Biochemist: The target is a response regulator receiver protein from Cyanophyceae.

Target sequence: MEILVIDYDEYSLLLIDDFLTLNNFQVLTANNARTGLQIAREQQPDLIICELNLPRLSGYEVLRILRSEPSTAGIPFWFLSFEADMATRRRALQQGADGYFTKPINLNELLSAIRDRF

Starting minibinder: MSVEIVELIAQGKTEKLLEITLKKAKELVEKMKGKLPPAKRVEFKDGDTTYILPFVPDRDKDGNLILRTHAFAKKKDGSIDILQEILKVKVN

Predicted starting complex, target first:
């Protein structure tokens, strides 16, 4: 199972990459939206985990673009964000996200959610 | 120079992880002499346990050098002890 993680924060990428790799997932990382979109198109990951508040091209735009392209429209897409309010969560799900998780990430909760879905 | 724990998240048996992490953080900070070091990942085995300890330098809102770090210990049975820390670096 291959998971793409998109986040501009180097520590968040290393944290999630290290943890999921230790749990025998194959992990792809991108430190910006453009690279993340390119990897999604080329590699067709089984899951995309994306920071909501990316600089320049937000996580909402990443989601919109992926949903607009037939080859990536079906890929499960989860947000991560420090924003914990229910209005932000509701908006993200209404925009087509399949999940929403808050930072600081509970790594065992993330793992459980992956195993429950896949 | 010294390091101060500012944040700590721990799951599992983390006393050894904390000791290892603080020792490695101190060594890194001493070698860099107060400059912002590049990200450093330390990986090793001790018996059947695999340890992964990345250190990512950053600055807090006041401009202080911090190290964002996690330490994972993957044991023979596949369980993982988790330690996440933010370490503030103090320059004397």
């Amino acid at each position: 199972m291959e998971i793409l993680v998109i986040d501009y924060d180097e520590y968040s990428l290393l944290l999630i990459d290290d943890f999921l790799t230790l749990n025998n997932f194959q992990v792809l990382t991108a430190n910006n939206a453009r690279t993340g979109l390119q990897i999604a198109r080329e590699q067709q990951p089984d899951l995309i985990i994306c920071e909501l508040n990316l600089p320049r091209l937000s996580g909402y735009e990443v989601l919109r673009i992926l949903r607009s392209e037939p080859s990536t429209a079906g890929i499960p897409f989860w947000f991560l964000s420090f924003e914990a309010d229910m209005a932000t969560r509701r908006r993200a799900l209404q925009q087509g996200a399949d999940g929403y998780f808050t930072k600081p990430i509970n790594l065992n909760e993330l793992l459980s959610a992956i195993r429950d879905r896949f | 120079m010294s390091v101060e724990i500012v944040e700590l998240i721990a799951q599992g048996k983390t006393e050894k992880l904390l000791e290892i992490t603080l020792k490695k953080a101190k060594e890194l900070v001493e070698k860099m002499k107060g400059k912002l070091p590049p990200a450093k990942r330390v990986e090793f085995k001790d018996g059947d346990t695999t340890y992964i300890l990345p250190f990512v330098p950053d600055r807090d809102k006041d401009g202080n050098l911090i190290l964002r770090t996690h330490a994972f210990a993957k044991k023979k049975d596949g369980s993982i002890d988790i330690l996440q820390e933010i370490l503030k670096v103090k320059v004397n």

Structural biologist: Every structure and outcome here is a computed prediction, not a laboratory measurement.

Biochemist: What does R68W+K74I+Q84L do to the starting binder?

Structural biologist: This mutant is predicted to bind far more weakly. Originally, binder R68 forms a salt bridge with target D9 and lies against target Y11, binder K74 hydrogen-bonds to the backbone of target L22, and binder Q84 touches target L15. The hydrophobic replacements cannot make those polar links, but the mutant has no reliable placement, so I cannot apportion the blame.

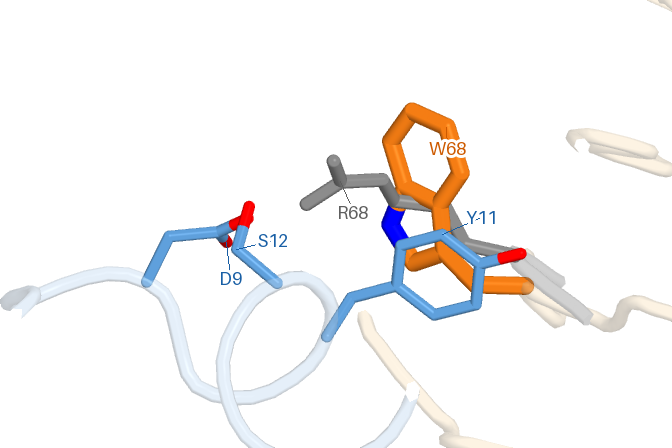
R68W, with the old side chain in gray, the new one in orange, and target D9, Y11 and S12 in blue. In every panel, a dashed line is a polar contact in that particular model; the text counts only contacts that most of the models share.

Biochemist: What about V56M+R68S+T69W?

Structural biologist: Expect a much weaker binder. In the baseline, binder V56 rests on target E10 and Y11, and binder T69 makes a backbone hydrogen bond to that tyrosine. The new contacts are uncertain. Both mutants so far remove R68, which makes its loss a suspect.

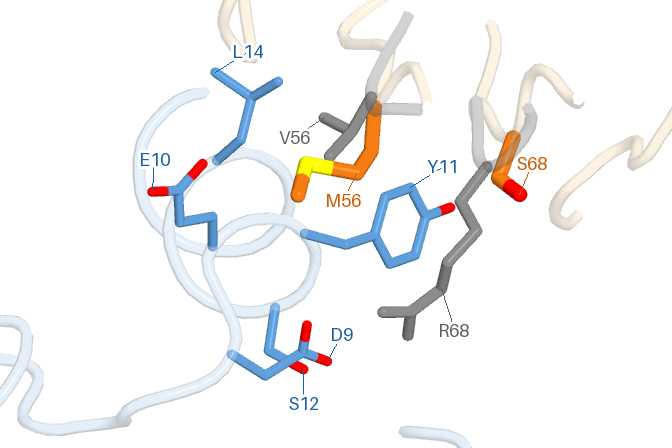
V56M+R68S near target D9, E10, Y11 and L14.

Biochemist: How does P37E+I52V fare?

Structural biologist: It is predicted to bind more tightly and becomes the baseline. Binder I52 contacts target L22, while the shorter valine, well suited to a strand, meets both target L22 and D18. Binder position 37 sits in a loop with no lasting contact either way. A better fit at 52 is plausible, though the mutations are not separated.

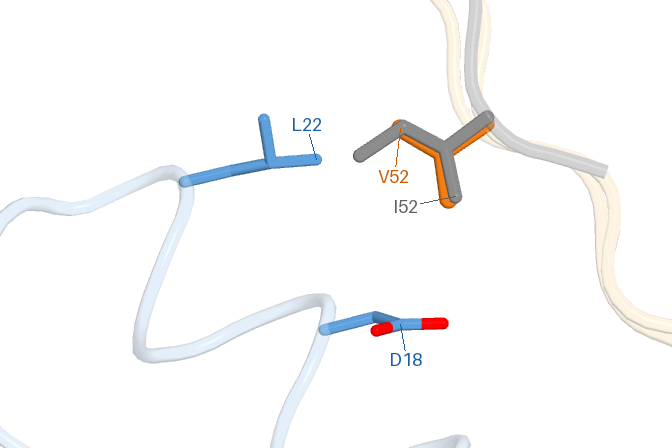
I52V beside target D18 and L22.

Biochemist: And Q11L+R41Y+V56W?

Structural biologist: Binding is predicted to be much weaker. The baseline has a hydrogen bond from binder Q11 to target N108, a salt bridge from binder R41 to target D18, and binder V56 against target Y11. The mutant cannot be placed with confidence; lost polar partners or tryptophan's bulk could be responsible.

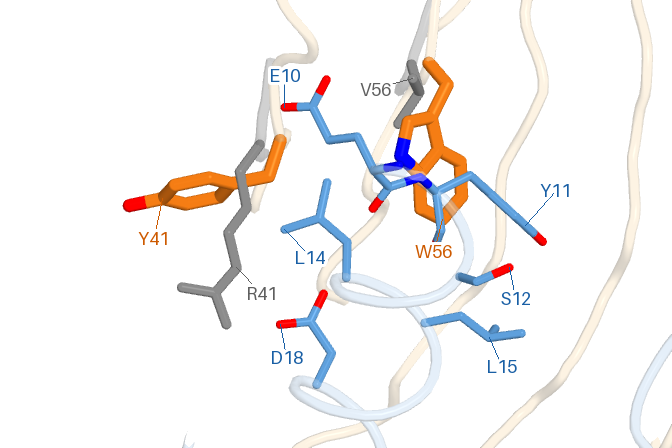
R41Y+V56W laid onto the earlier design's pose, with target E10, Y11, L14 and D18.

Biochemist: What happens with E43V?

Structural biologist: This one is expected to be a stronger binder, and it is carried forward. Neither side chain keeps in touch with the target, so the contacts do not explain the gain. Valine may help stabilize the binder's second strand.

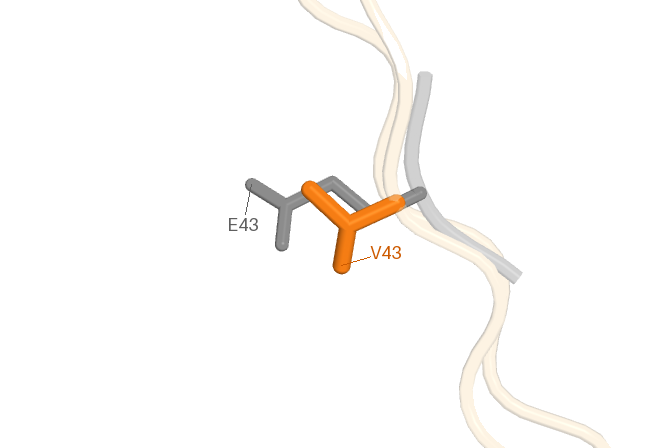
E43V, with no target residue close enough to be drawn.

Biochemist: What comes of Q11R+V56F+E85D?

Structural biologist: It is predicted to bind more weakly. Binder R11 only grazes target N106 and N108, giving up glutamine's hydrogen bond. Binder F56 extends beyond target Y11 to E10 and L14, while binder position 85 stays marginal. The broader contact at 56 does not bring a net gain in this combination.

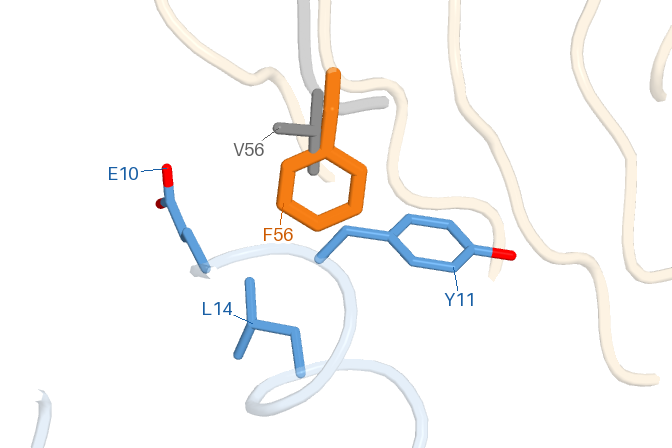
V56F with target E10, Y11 and L14.

Biochemist: How about Q11Y+H70D+I82H?

Structural biologist: The prediction is a far weaker binder, with no dependable pose. In the baseline, binder H70 lies against target Y11, L14 and L15 and hydrogen-bonds to target D18, while binder I82 covers target F19 and L107. Aspartate might repel D18, and histidine brings polarity to a hydrophobic patch. Binder Q11 is lost too, so several causes are possible.

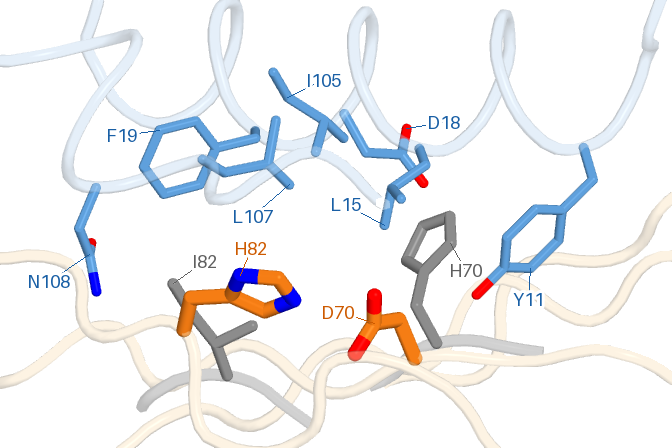
H70D+I82H among target Y11, L15, D18, F19 and L107.

Biochemist: What does A39P+D58E+E85M give?

Structural biologist: A mutant expected to bind more weakly. In a binder loop, P39 settles against target E10, which alanine only brushes. Binder position 58 has no persistent contact before or after, and M85 loses glutamate's faint touch on target Y11. Binder H70 even gains a hydrogen bond to that tyrosine, so the contacts leave the decline unexplained.

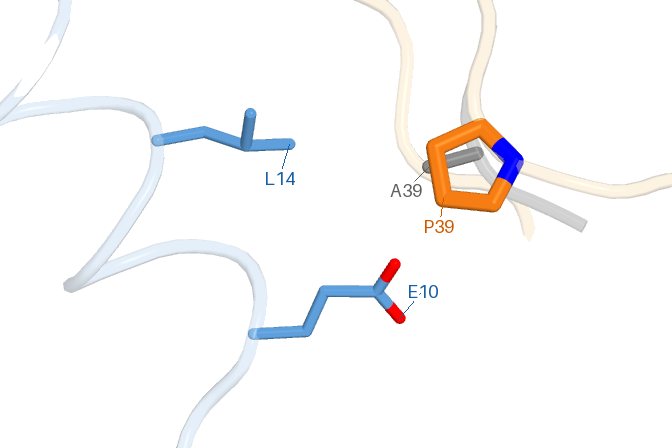
A39P next to target E10 and L14.

Biochemist: And Q11L by itself?

Structural biologist: It is predicted to bind far more weakly. Leucine, on the binder's first strand, cannot keep the hydrogen bond to target N108 and finds no steady partner. Other contacts rearrange: binder R41 pairs with target D17, binder P54 meets target L14, and binder V56 meets target E10, while binder Q84 leaves target L15. A polar residue at binder position 11 may help hold the alignment.

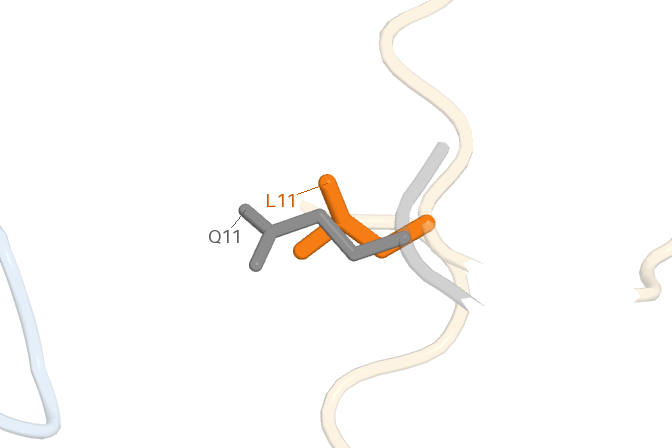
Q11L with the old binder laid onto the new pose and no target residue near enough to be drawn.

Biochemist: What is the result for V56N+I80F?

Structural biologist: A much weaker binder is expected, and its position on the target is unresolved. Binder V56 normally leans on target Y11, and binder I80 on target F19 and L22. Asparagine may be too polar for the first site, or phenylalanine too large for the second.

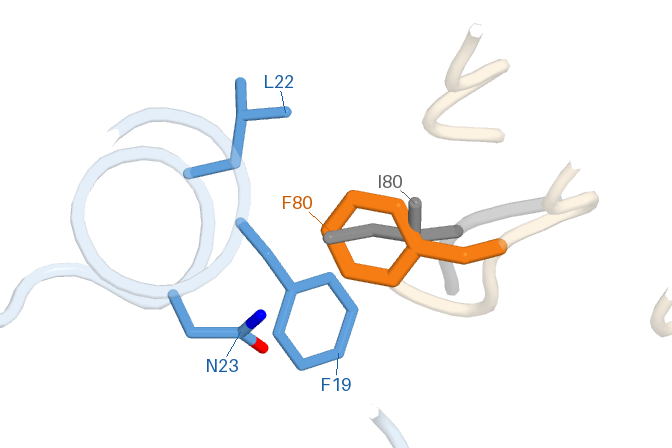
I80F near target F19, L22 and N23.

Biochemist: How does G47K+P54A compare?

Structural biologist: It is predicted to bind far more tightly, and both mutations join the baseline. Binder loop position 47 makes no steady contact as either residue. Binder P54 skims target L14 and D18, and alanine skims only D18, so the contacts offer little explanation. Proline lacks the backbone NH used in sheet hydrogen bonds, so replacing it may improve the third strand, but the lysine could also contribute.

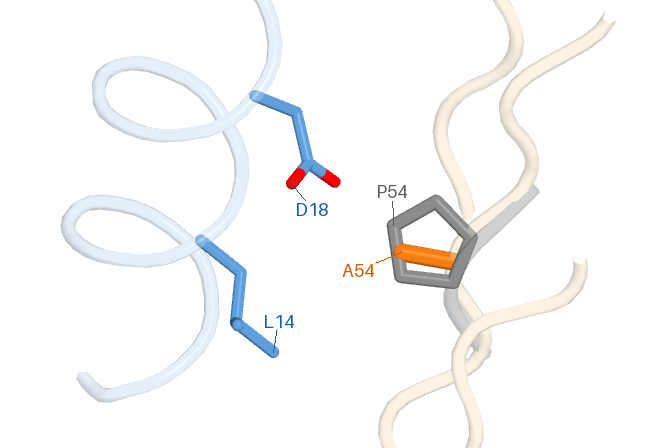
P54A beside target L14 and D18.

Biochemist: What about R68A?

Structural biologist: That mutant is expected to bind much more weakly, with no trustworthy placement. Arginine, on the binder's fourth strand, offers a positive charge to target D9 and a long side chain to target Y11. Alanine supplies neither. This single mutation supports the earlier suspicion about R68, without separating charge from packing.

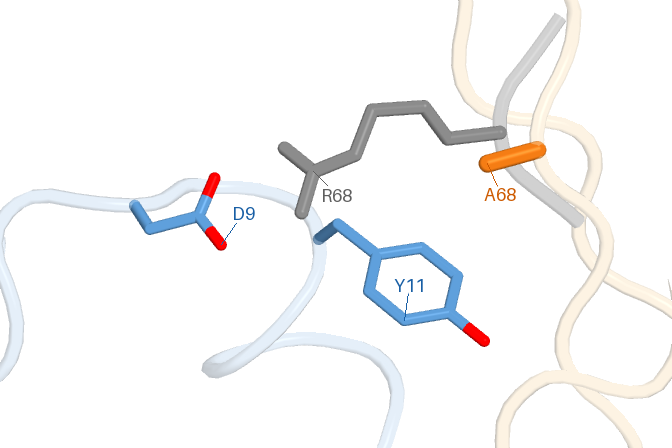
R68A laid onto the earlier design's pose, with target D9 and Y11.

Biochemist: And H70W+F72V?

Structural biologist: Far weaker binding is predicted. Binder W70 keeps histidine's neighbors but loses its hydrogen bond to target D18. Binder F72 spans target L15, D18, F19, L22 and L107, whereas valine reaches only L22. Binder I80 also parts from target L22, and binder Q84 from target L15. Uncovering this largely hydrophobic surface is a likely cause, though tryptophan may share the blame.

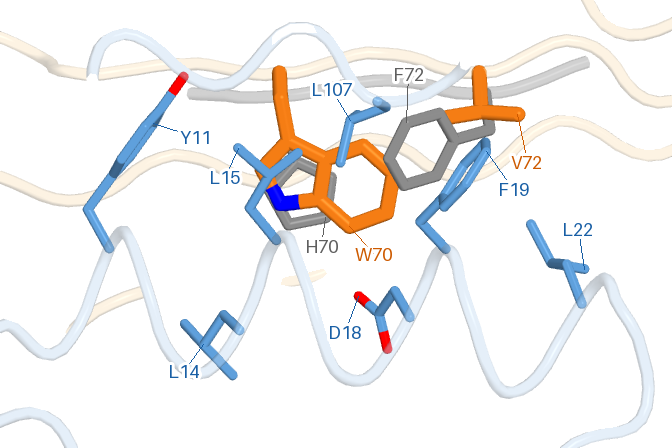
H70W+F72V with target Y11, L14, L15, D18, F19, L22 and L107.

Biochemist: What does Q84V do?

Structural biologist: It is predicted to bind about as tightly, and the baseline keeps glutamine. On the binder's fifth strand, Q84 touches target L15, I105 and L107 and hydrogen-bonds to the I105 backbone. Valine merely brushes target Y11 and L15, and binder I9 leaves target P104. Those contacts appear dispensable, or something offsets their loss.

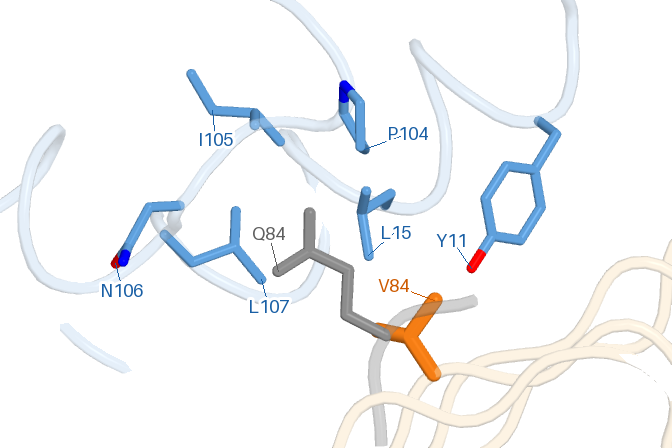
Q84V near target Y11, L15, P104, I105 and L107.

Biochemist: How does Q11N+H70F+V91P turn out?

Structural biologist: It is expected to be a stronger binder and becomes the baseline. Like histidine, binder F70 lies against target Y11, L14, L15 and D18, but without the hydrogen bond to D18. Its nonpolar ring may suit the tyrosine and leucines better, although no mutation is isolated here. Binder Q84 gains a hydrogen bond to target Y11, and binder loop position 91 still has no steady contact. Binder N11 only grazes target N108, so that hydrogen bond is not indispensable either.

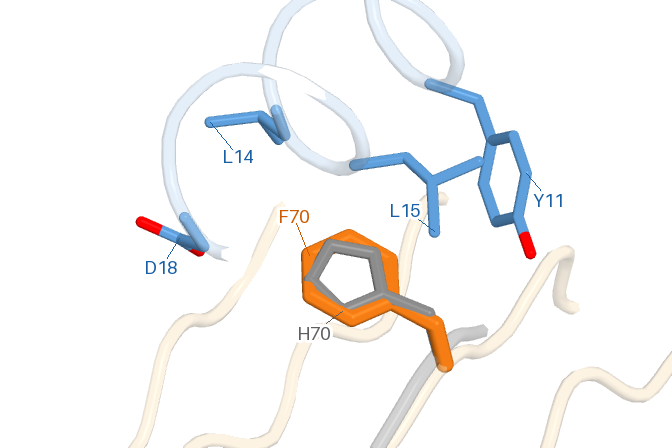
H70F with target Y11, L14, L15 and D18.

Biochemist: What happens with F70Q+I82V?

Structural biologist: The mutant is predicted to bind more weakly. Binder Q70 still touches target Y11, L14 and L15 and adds hydrogen bonds to the leucines' backbone, but no longer rests on target D18. Binder V82 scarcely reaches target F19 and L107, which isoleucine covers. The new polar links apparently fail to repay the lost hydrophobic packing.

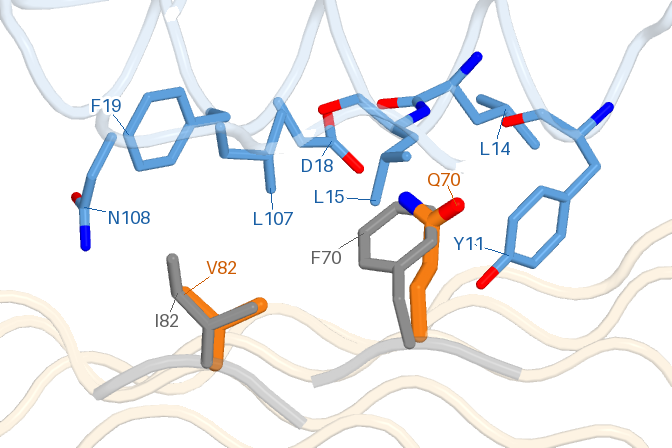
F70Q+I82V among target Y11, L14, L15, D18, F19 and L107.

Biochemist: And F72A?

Structural biologist: It is expected to be a far weaker binder. Of the ring's contacts with target L15, D18, F19, L22 and L107, alanine retains only a faint touch on L22. Binder F70 picks up target F19 and L107 but leaves L14. Binder I80 loses target F19, and binder Q84 its hydrogen bond to target Y11. The neighbors seem unable to replace the missing ring.

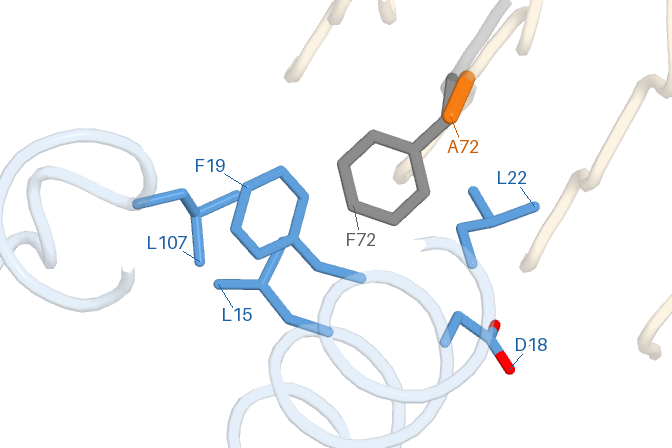
F72A facing target L15, D18, F19, L22 and L107.

Biochemist: Which design comes out best overall?

Structural biologist: The one carrying Q11N+P37E+E43V+G47K+I52V+P54A+H70F+V91P, which is predicted to bind far more tightly than the start, with a confidently modelled interface.

Its sequence: MSVEIVELIANGKTEKLLEITLKKAKELVEKMKGKLEPAKRVVFKDKDTTYVLAFVPDRDKDGNLILRTFAFAKKKDGSIDILQEILKVKPN

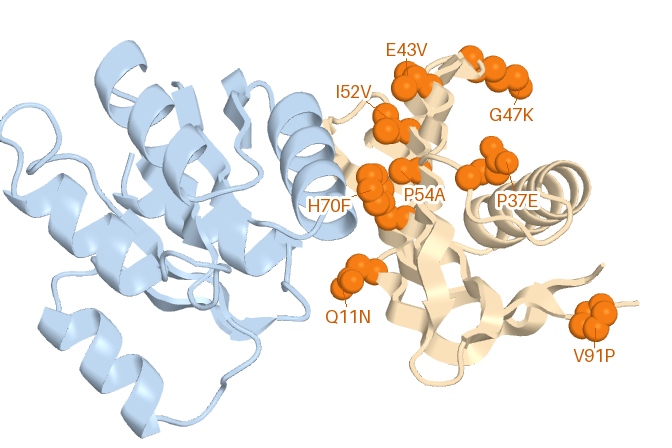
The whole final complex, with the target in pale blue, the binder in pale orange and the side chains that differ from the start as orange spheres.

Biochemist: So what does this target want from a binder?

Structural biologist: The predictions favor strands that lay hydrophobic side chains across the target's helices. Binder F72 is central, covering target L15, F19, L22 and L107, with binder F70 beside it on target Y11, L14 and L15. Binder V52, V56, I80 and I82 surround them with medium-sized aliphatic groups.

Among the polar contacts, the clearest preference is for binder R68 against target D9 and Y11. The best design also keeps binder R41 paired with target D18, binder K74 bonded to the backbone of target L22, and a backbone hydrogen bond between binder T69 and target Y11, though none of these positions is mutated alone. Binder position 11 appears to suit an amide, glutamine or asparagine, while 84 tolerates valine. Changes with little direct contact, E43V and G47K+P54A, are favored too, possibly through the fold.

The predictions argue against shrinking binder F72, removing R68 or putting leucine at binder position 11. With less certainty, since the evidence comes from combined mutations, they also disfavor aspartate or glutamine at 70, larger or polar residues at 56, and replacing the isoleucines at 80 and 82.